# Side-chain swaps in an antibody against a cyanobacterial aspartyl protease

The target was an aspartyl protease from Cyanobacteriota: MINGYFGSEGELFFEIDLIAADGSIITVDALLDTGFTDWLAMNIQDAESLNWSFEGEREMKTARGTANFNLYRGSISFEGEPLNIPVLVGEDISEILIGLPWLERWRLVVDKPANLLTLGS

Starting antibody Fv, with each chain numbered sequentially: VH: QVQLVQSGAEVKKPGASVKVSCKAFGYTFLDYVIHWVRQAPGQGLEWVGWINALLTRIRYAQKFQGRVTMTRDTSISTAYMELSRLRSDDTAVYYCARAKRSSWRILDSWGQGTMVTVSS VL: DIQMTQSPSSVSASVGDRVTIACQASQYVSSKVNWYQQRPGKAPQLLIYAASTLWSGVPSRFSGSGSGTDFTLTINSLQPEDFATYYCQQGRTSVSTFGGGTKLEIK

A model of the two together, with the target as the first chain:
């Protein structure tokens, strides 16, 4: 279980570890978005800096219509557990996003009045 | 020998912009986050923001949002902070400092500071 | 944002004295508080991180303690070179904040 923090607009931030292709660990703030249906999203410069493998393109429906995203294979570590996951990569993504697959594995607790935010087992 | 070397002092008029550079020596630039912290004459330290050298991630303090831009050039191990629409209360020494990516809020080495004076 | 309140704002002490500086966070920050020393005309330097861990090369007369919201920096057997301003900083969130500083004057 890890403690997150609220952003200035009430965003849900958690520190996660990304595992670059060379095995090095990069700790980042990730924005949890309950409207995001995939494991992880980031901009293309970040995915390339991590040397993750390109796997193809996918069309996805968004609120603004259909958009194409690059699909990469990436690695994360959470609570000491390494995972290989699909990563959605686009040019206009300003945050590192984590989505609903995280909530299928780990419990989210959000209590803004108590300033409490946790994710984990 | 770890060293952060900043650009020289600047004198600006209100409404202008200033760009301060911070060149890293003696360590792997991509392994660190660069923070910017300012100190008005006779005042305490005020955090401005940070930029990740490896990734494109940035955070700014709310009071600077919309006026500050942080960039970096990894080919020359240099970080930049640009502050626009300057006013007299932006007069301060501006420091860069590094934090390791795995502990990215611990400022373990600091530049010498760059005095920015804003006067009419 | 998490506000950090330091006290006192200044203190006068003699060489050999014990000095304690307090820092209070407006919200829970775990042990994620760092301490910096700034000598007159110089850039700040890291003293202590994670509330109580001394940075490399820092003399053992410096110590830190605390967790949650209340933190202290203690200087045992004050030396002339310890004349400086001391700042706490919270490192829990991506929007970092500093305390207002404590000026230590040697008398």

All structures and binding effects described here were predicted by computation, and none was measured in a laboratory.

## 1. Heavy L55K

Heavy L55, in CDR-H2, rested against target I26 and D46. Swapping it for lysine was predicted to be very harmful, so the start remained the best design so far. The variant could not be placed reliably on the target, perhaps because a charged group suited the nonpolar surface of I26 poorly.

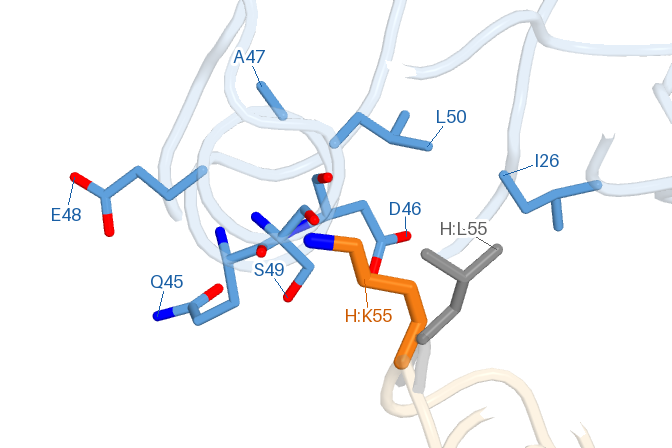
Heavy L55K overlaid on the earlier pose near target I26 and D46, with the old side chain gray, the new one orange and target residues blue. The close-ups each come from a single predicted structure, whose polar contacts are dashed; the discussion ignores those that don't recur across predictions.

## 2. Light V95W

Light V95, in CDR-L3, had no consistent contact with the target. With tryptophan there, the modelled interface improved greatly, and the swap was kept. The indole lay against target Y5 and F13, apparently reaching an aromatic patch that valine was too short to use.

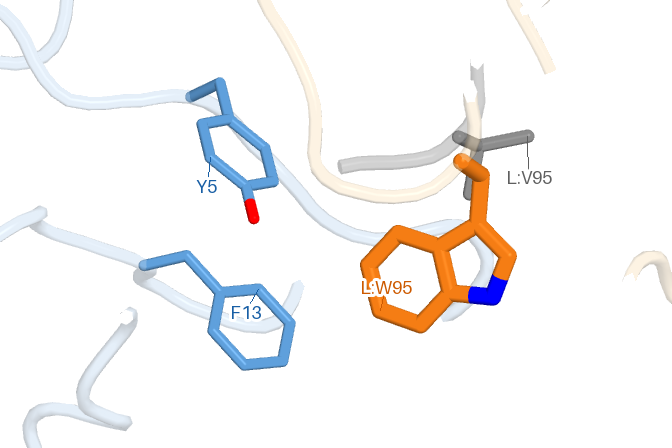
Light V95W with target Y5 and F13.

## 3. Light R92F

Phenylalanine replaced light R92, a CDR-L3 residue that hydrogen-bonded to the backbone of target G4. The variant ranked higher and became the best design so far. The ring met target N3 and Y5, while light Y28 gained contact with N3 and heavy R101 formed a backbone hydrogen bond with target T27. Together these gains probably outweighed the lost bond.

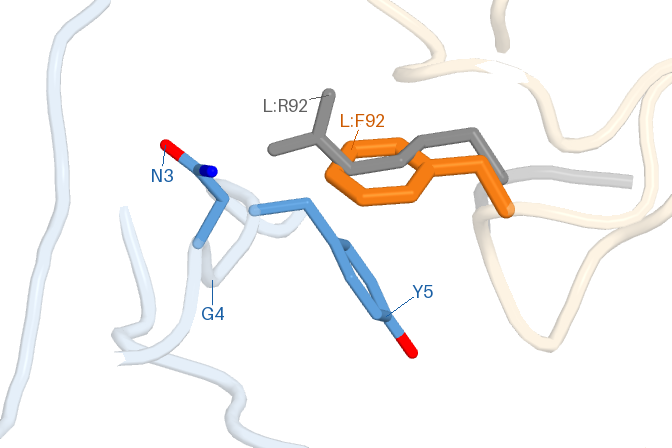
Light R92F with target N3, G4 and Y5.

## 4. Heavy T56K

Heavy T56, in CDR-H2, hydrogen-bonded to target N43 and D46. The modelled interaction got weaker with lysine, and the swap was dropped. Lysine touched target Q45 and kept the backbone bond to D46, but the side-chain bonds vanished, and heavy R57 lost contacts with target S94 and E95. Threonine's short reach probably placed its hydroxyl where a long, flexible amine could not substitute.

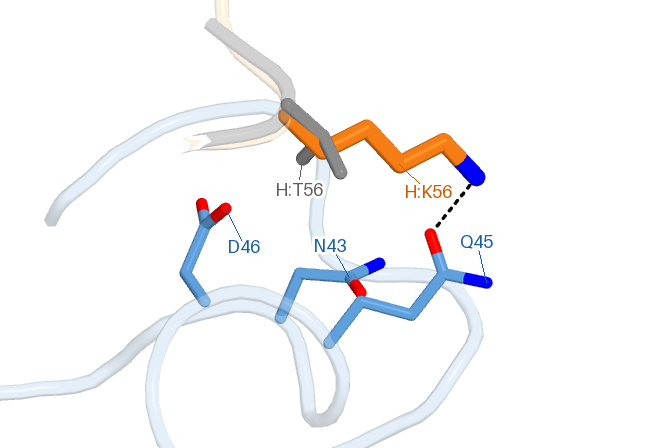
Heavy T56K with target N43, Q45 and D46.

## 5. Heavy T56P/R101K

Proline replaced heavy T56, the partner of target N43 and D46, and lysine replaced heavy R101, which contacted target S24, I26 and T27 from CDR-H3. The pair ranked far lower and was discarded. No dependable binding arrangement emerged. Proline lacks both a hydroxyl and a backbone NH, a plausible cost, though the two swaps' effects could not be separated.

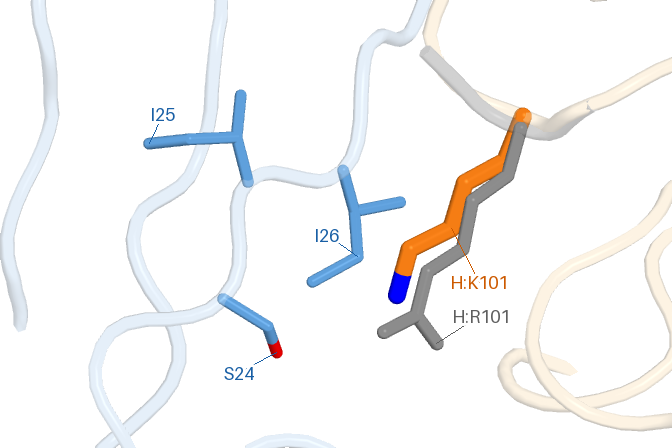
Heavy R101K overlaid on the earlier pose near target S24, I25 and I26.

## 6. Heavy R101I/W104P

This trial put isoleucine at heavy R101, beside target S24, I26 and T27, and proline at heavy W104, which leaned on target T27 and D29. The modelled interface deteriorated sharply, and the variant was set aside. Its placement was uncertain. Losing arginine's hydrogen bond to S24 or reshaping CDR-H3 may have mattered, but neither swap could be blamed alone.

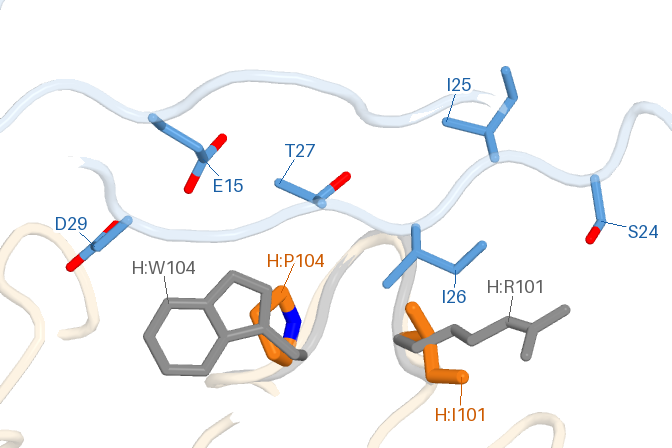
Heavy R101I/W104P overlaid on the earlier pose near target S24, I26, T27 and D29.

## 7. Light S94R

Light S94, in CDR-L3, hydrogen-bonded to target Y5 and D29. Arginine there was predicted to be very harmful and was not kept. Yet it preserved the bonds to Y5, lay against target Y5, F13 and D29, and formed a salt bridge with D29, while light W95 lost touch with F13. These contacts did not explain so large a fall.

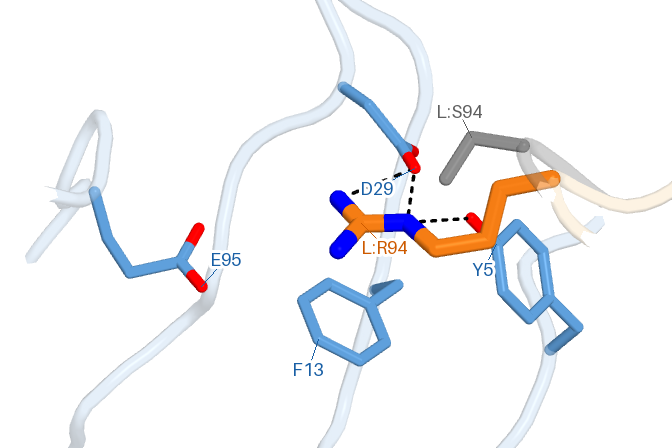
Light S94R with target Y5, F13 and D29.

## 8. Heavy N52Y/L55H

In CDR-H2, tyrosine replaced heavy N52, which only grazed target I26, and histidine replaced heavy L55, now nestled against target I26, D46 and L50. The variant ranked far below the best design so far and was dropped. Without a trustworthy pose, crowding by tyrosine and a poor fit of the more polar histidine both remained possible causes.

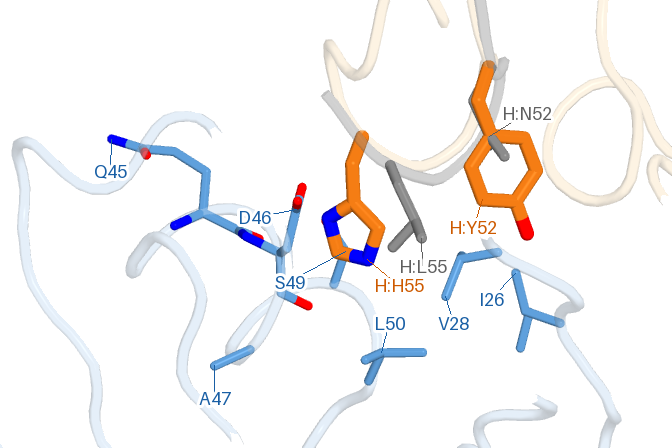
Heavy N52Y/L55H overlaid on the earlier pose near target I26, D46 and L50.

## 9. Heavy L54H/light Q27N

Heavy L54 sat against target I26 and S49, with a backbone hydrogen bond to S49, while light Q27, in CDR-L1, just brushed target N115. With histidine and asparagine in their respective places, the modelled interaction got much weaker, and neither stayed. The new contacts could not be established. Leucine had more packing to lose, making its swap the likelier cause, though an unproven one.

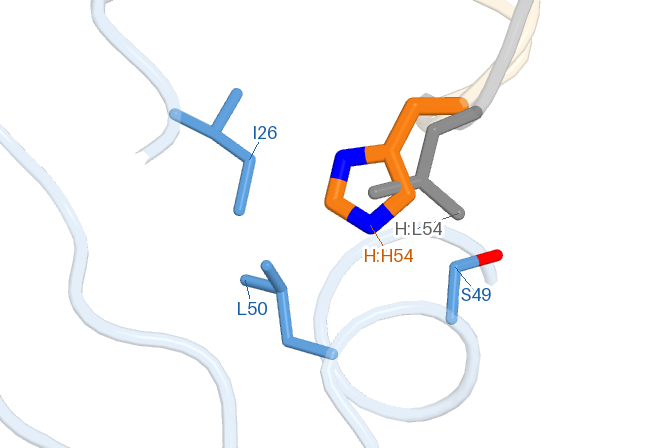
Heavy L54H overlaid on the earlier pose near target I26, S49 and L50.

## 10. Heavy L55K/light Y28N

Lysine again replaced heavy L55, beside target I26, D46 and L50, while asparagine replaced light Y28, which touched and hydrogen-bonded to target N3. This combination ranked far lower and was rejected. The model found no convincing placement. Since heavy L55K alone had behaved similarly in trial 1, it probably sufficed to explain the result.

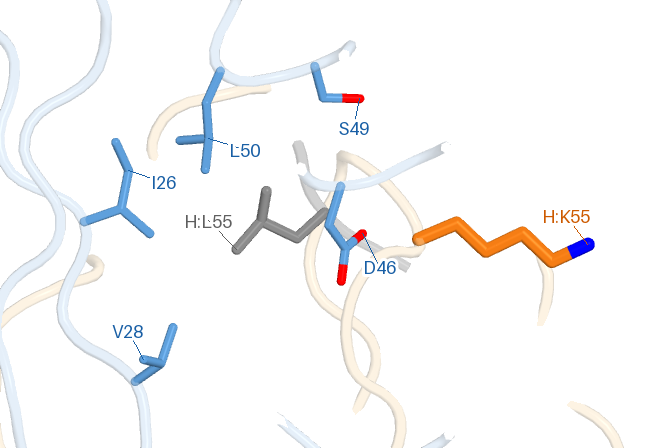
Heavy L55K overlaid on the earlier pose near target I26, D46 and L50.

## 11. Heavy R57K

Heavy R57, in CDR-H2, formed a salt bridge with target E95, lay along E95 and I96, and hydrogen-bonded to the backbone of target S94. On a swap to lysine, the modelled interface deteriorated severely, so arginine stayed. The variant's pose was unreliable. Charge alone was apparently insufficient: arginine's flat guanidinium can donate hydrogen bonds across a wider span than lysine's amine.

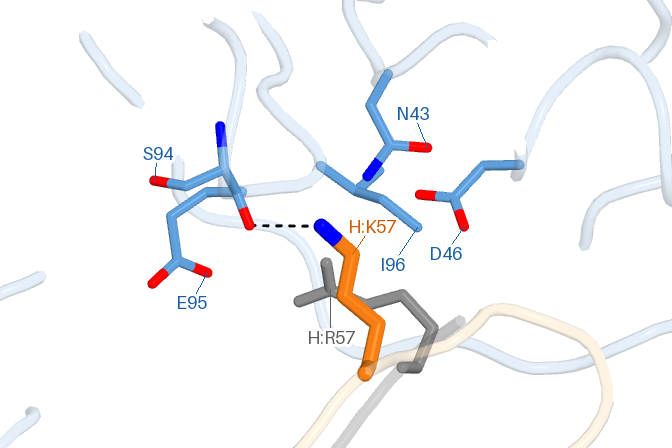
Heavy R57K with target S94, E95 and I96.

## 12. Light F92W/T93S

Light F92 touched target N3 and Y5, and light T93 also rested on Y5. Changing them to tryptophan and serine was predicted to be highly harmful, and both swaps were dropped. No clear bound arrangement remained. The larger ring may have crowded the site, or the loss of threonine's methyl group may have loosened the packing.

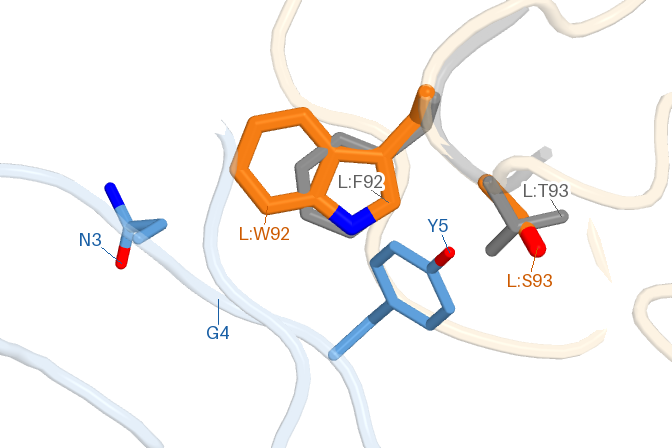
Light F92W/T93S overlaid on the earlier pose near target N3, G4 and Y5.

## 13. Heavy L55M

Methionine took the place of heavy L55 against target I26, D46 and L50. The design ranked much lower, so leucine was retained. The variant could not be positioned with confidence. Because methionine is also nonpolar, the result suggested that leucine's branched shape mattered as well as its hydrophobicity.

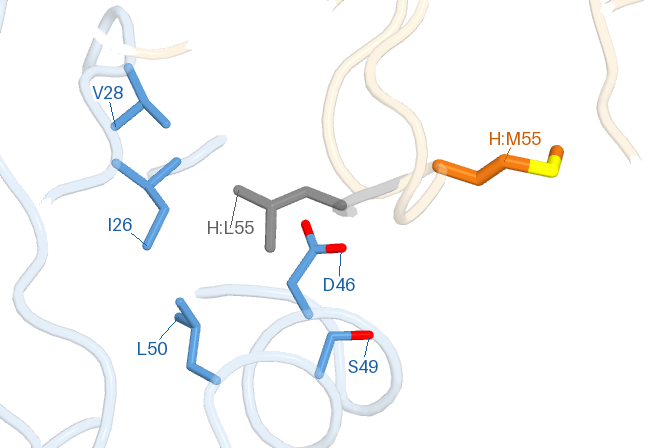
Heavy L55M overlaid on the earlier pose near target I26, D46 and L50.

## 14. Heavy L55P/light Y28L

Heavy L55, against target I26, D46 and L50, became proline, and light Y28, the partner of target N3, became leucine. The modelled interaction got far weaker, and the pair was discarded. The binding geometry was unresolved. Every variant lacking heavy L55 had fared badly, which pointed to that swap without clearing the other.

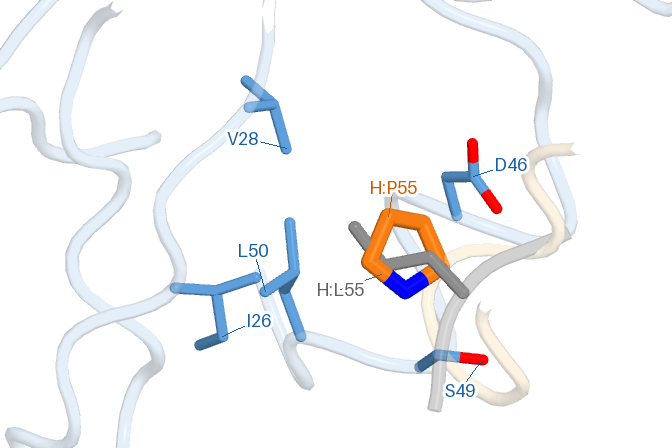
Heavy L55P overlaid on the earlier pose near target I26, D46 and L50.

## 15. Light Y28T

Light Y28, which engaged target N3 from CDR-L1, was changed alone to threonine. The swap was predicted to be harmless, ranking about the same, and the best design so far kept tyrosine. Threonine gave up N3 and only skimmed target N115, suggesting that tyrosine's contacts contributed little.

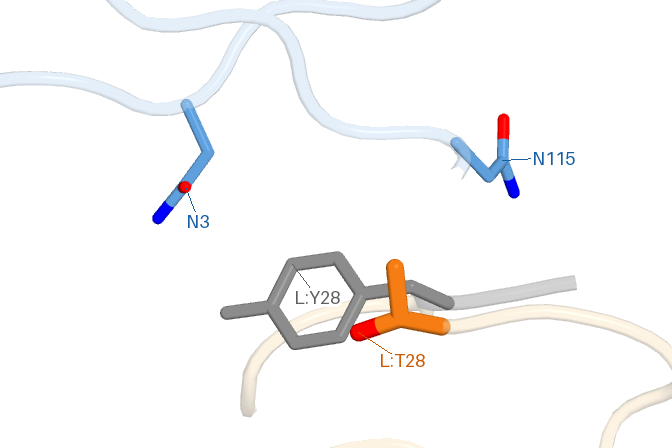
Light Y28T with target N3 and N115.

## 16. Heavy W104P/light S94Y

Proline replaced heavy W104, which lay on target T27 and D29, and tyrosine replaced light S94, which hydrogen-bonded to target Y5 and D29. The modelled interface improved, and both swaps were kept.

Proline still touched T27. Tyrosine retained the backbone bond to Y5 and spread across target Y5, F13 and D29, although light W95 lost F13. Heavy S102 gained contacts with target I25 and T27, and light F92 with target G4. The smaller proline may have made room for tyrosine near D29, but neither swap was tested alone.

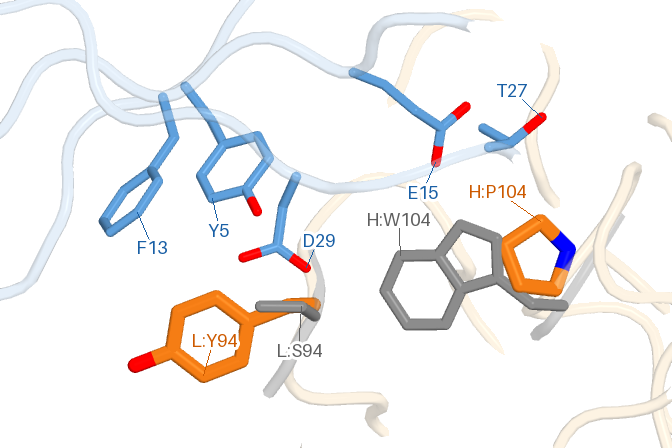
Heavy W104P/light S94Y with target Y5, F13, T27 and D29.

## The final design and what the predictions favor

The best design overall carried heavy W104P and light R92F/S94Y/V95W, and it ranked far higher than the start, with a confidently modelled interface.

Its sequence: VH: QVQLVQSGAEVKKPGASVKVSCKAFGYTFLDYVIHWVRQAPGQGLEWVGWINALLTRIRYAQKFQGRVTMTRDTSISTAYMELSRLRSDDTAVYYCARAKRSSPRILDSWGQGTMVTVSS VL: DIQMTQSPSSVSASVGDRVTIACQASQYVSSKVNWYQQRPGKAPQLLIYAASTLWSGVPSRFSGSGSGTDFTLTINSLQPEDFATYYCQQGFTYWSTFGGGTKLEIK

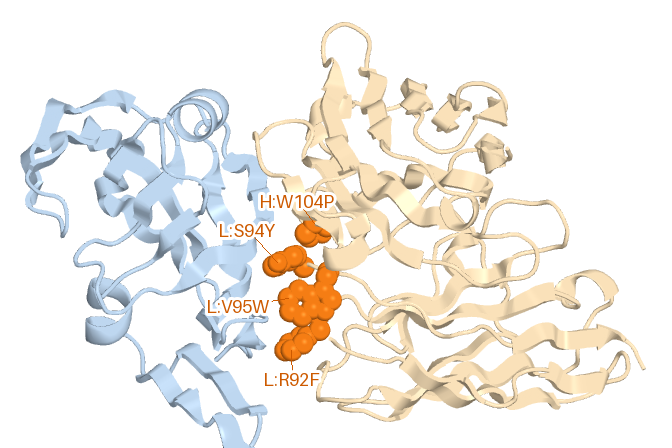
The whole final complex, with the target pale blue, the binder pale orange and side chains that differ from the start as orange spheres.

The predictions favor aromatic side chains in CDR-L3, facing target Y5 and its neighbours: phenylalanine at light 92, tryptophan at light 95, and tyrosine at light 94 paired with proline at heavy 104. Light 28 appears more tolerant, accepting threonine.

In CDR-H2, they favor leucine at heavy 55 against target I26 and L50, threonine at heavy 56 for target N43 and D46, and arginine at heavy 57 for target E95. Heavy L54 and R101, both against target I26, also seem worth keeping, although that evidence came only from paired swaps.

They disfavor lysine at heavy 55, 56 or 57 and arginine at light 94, even though each has an acidic target residue nearby. Seemingly conservative swaps, such as heavy L55M and R57K, are also best avoided: this target appears to need a particular side-chain shape as well as suitable charge or hydrophobicity.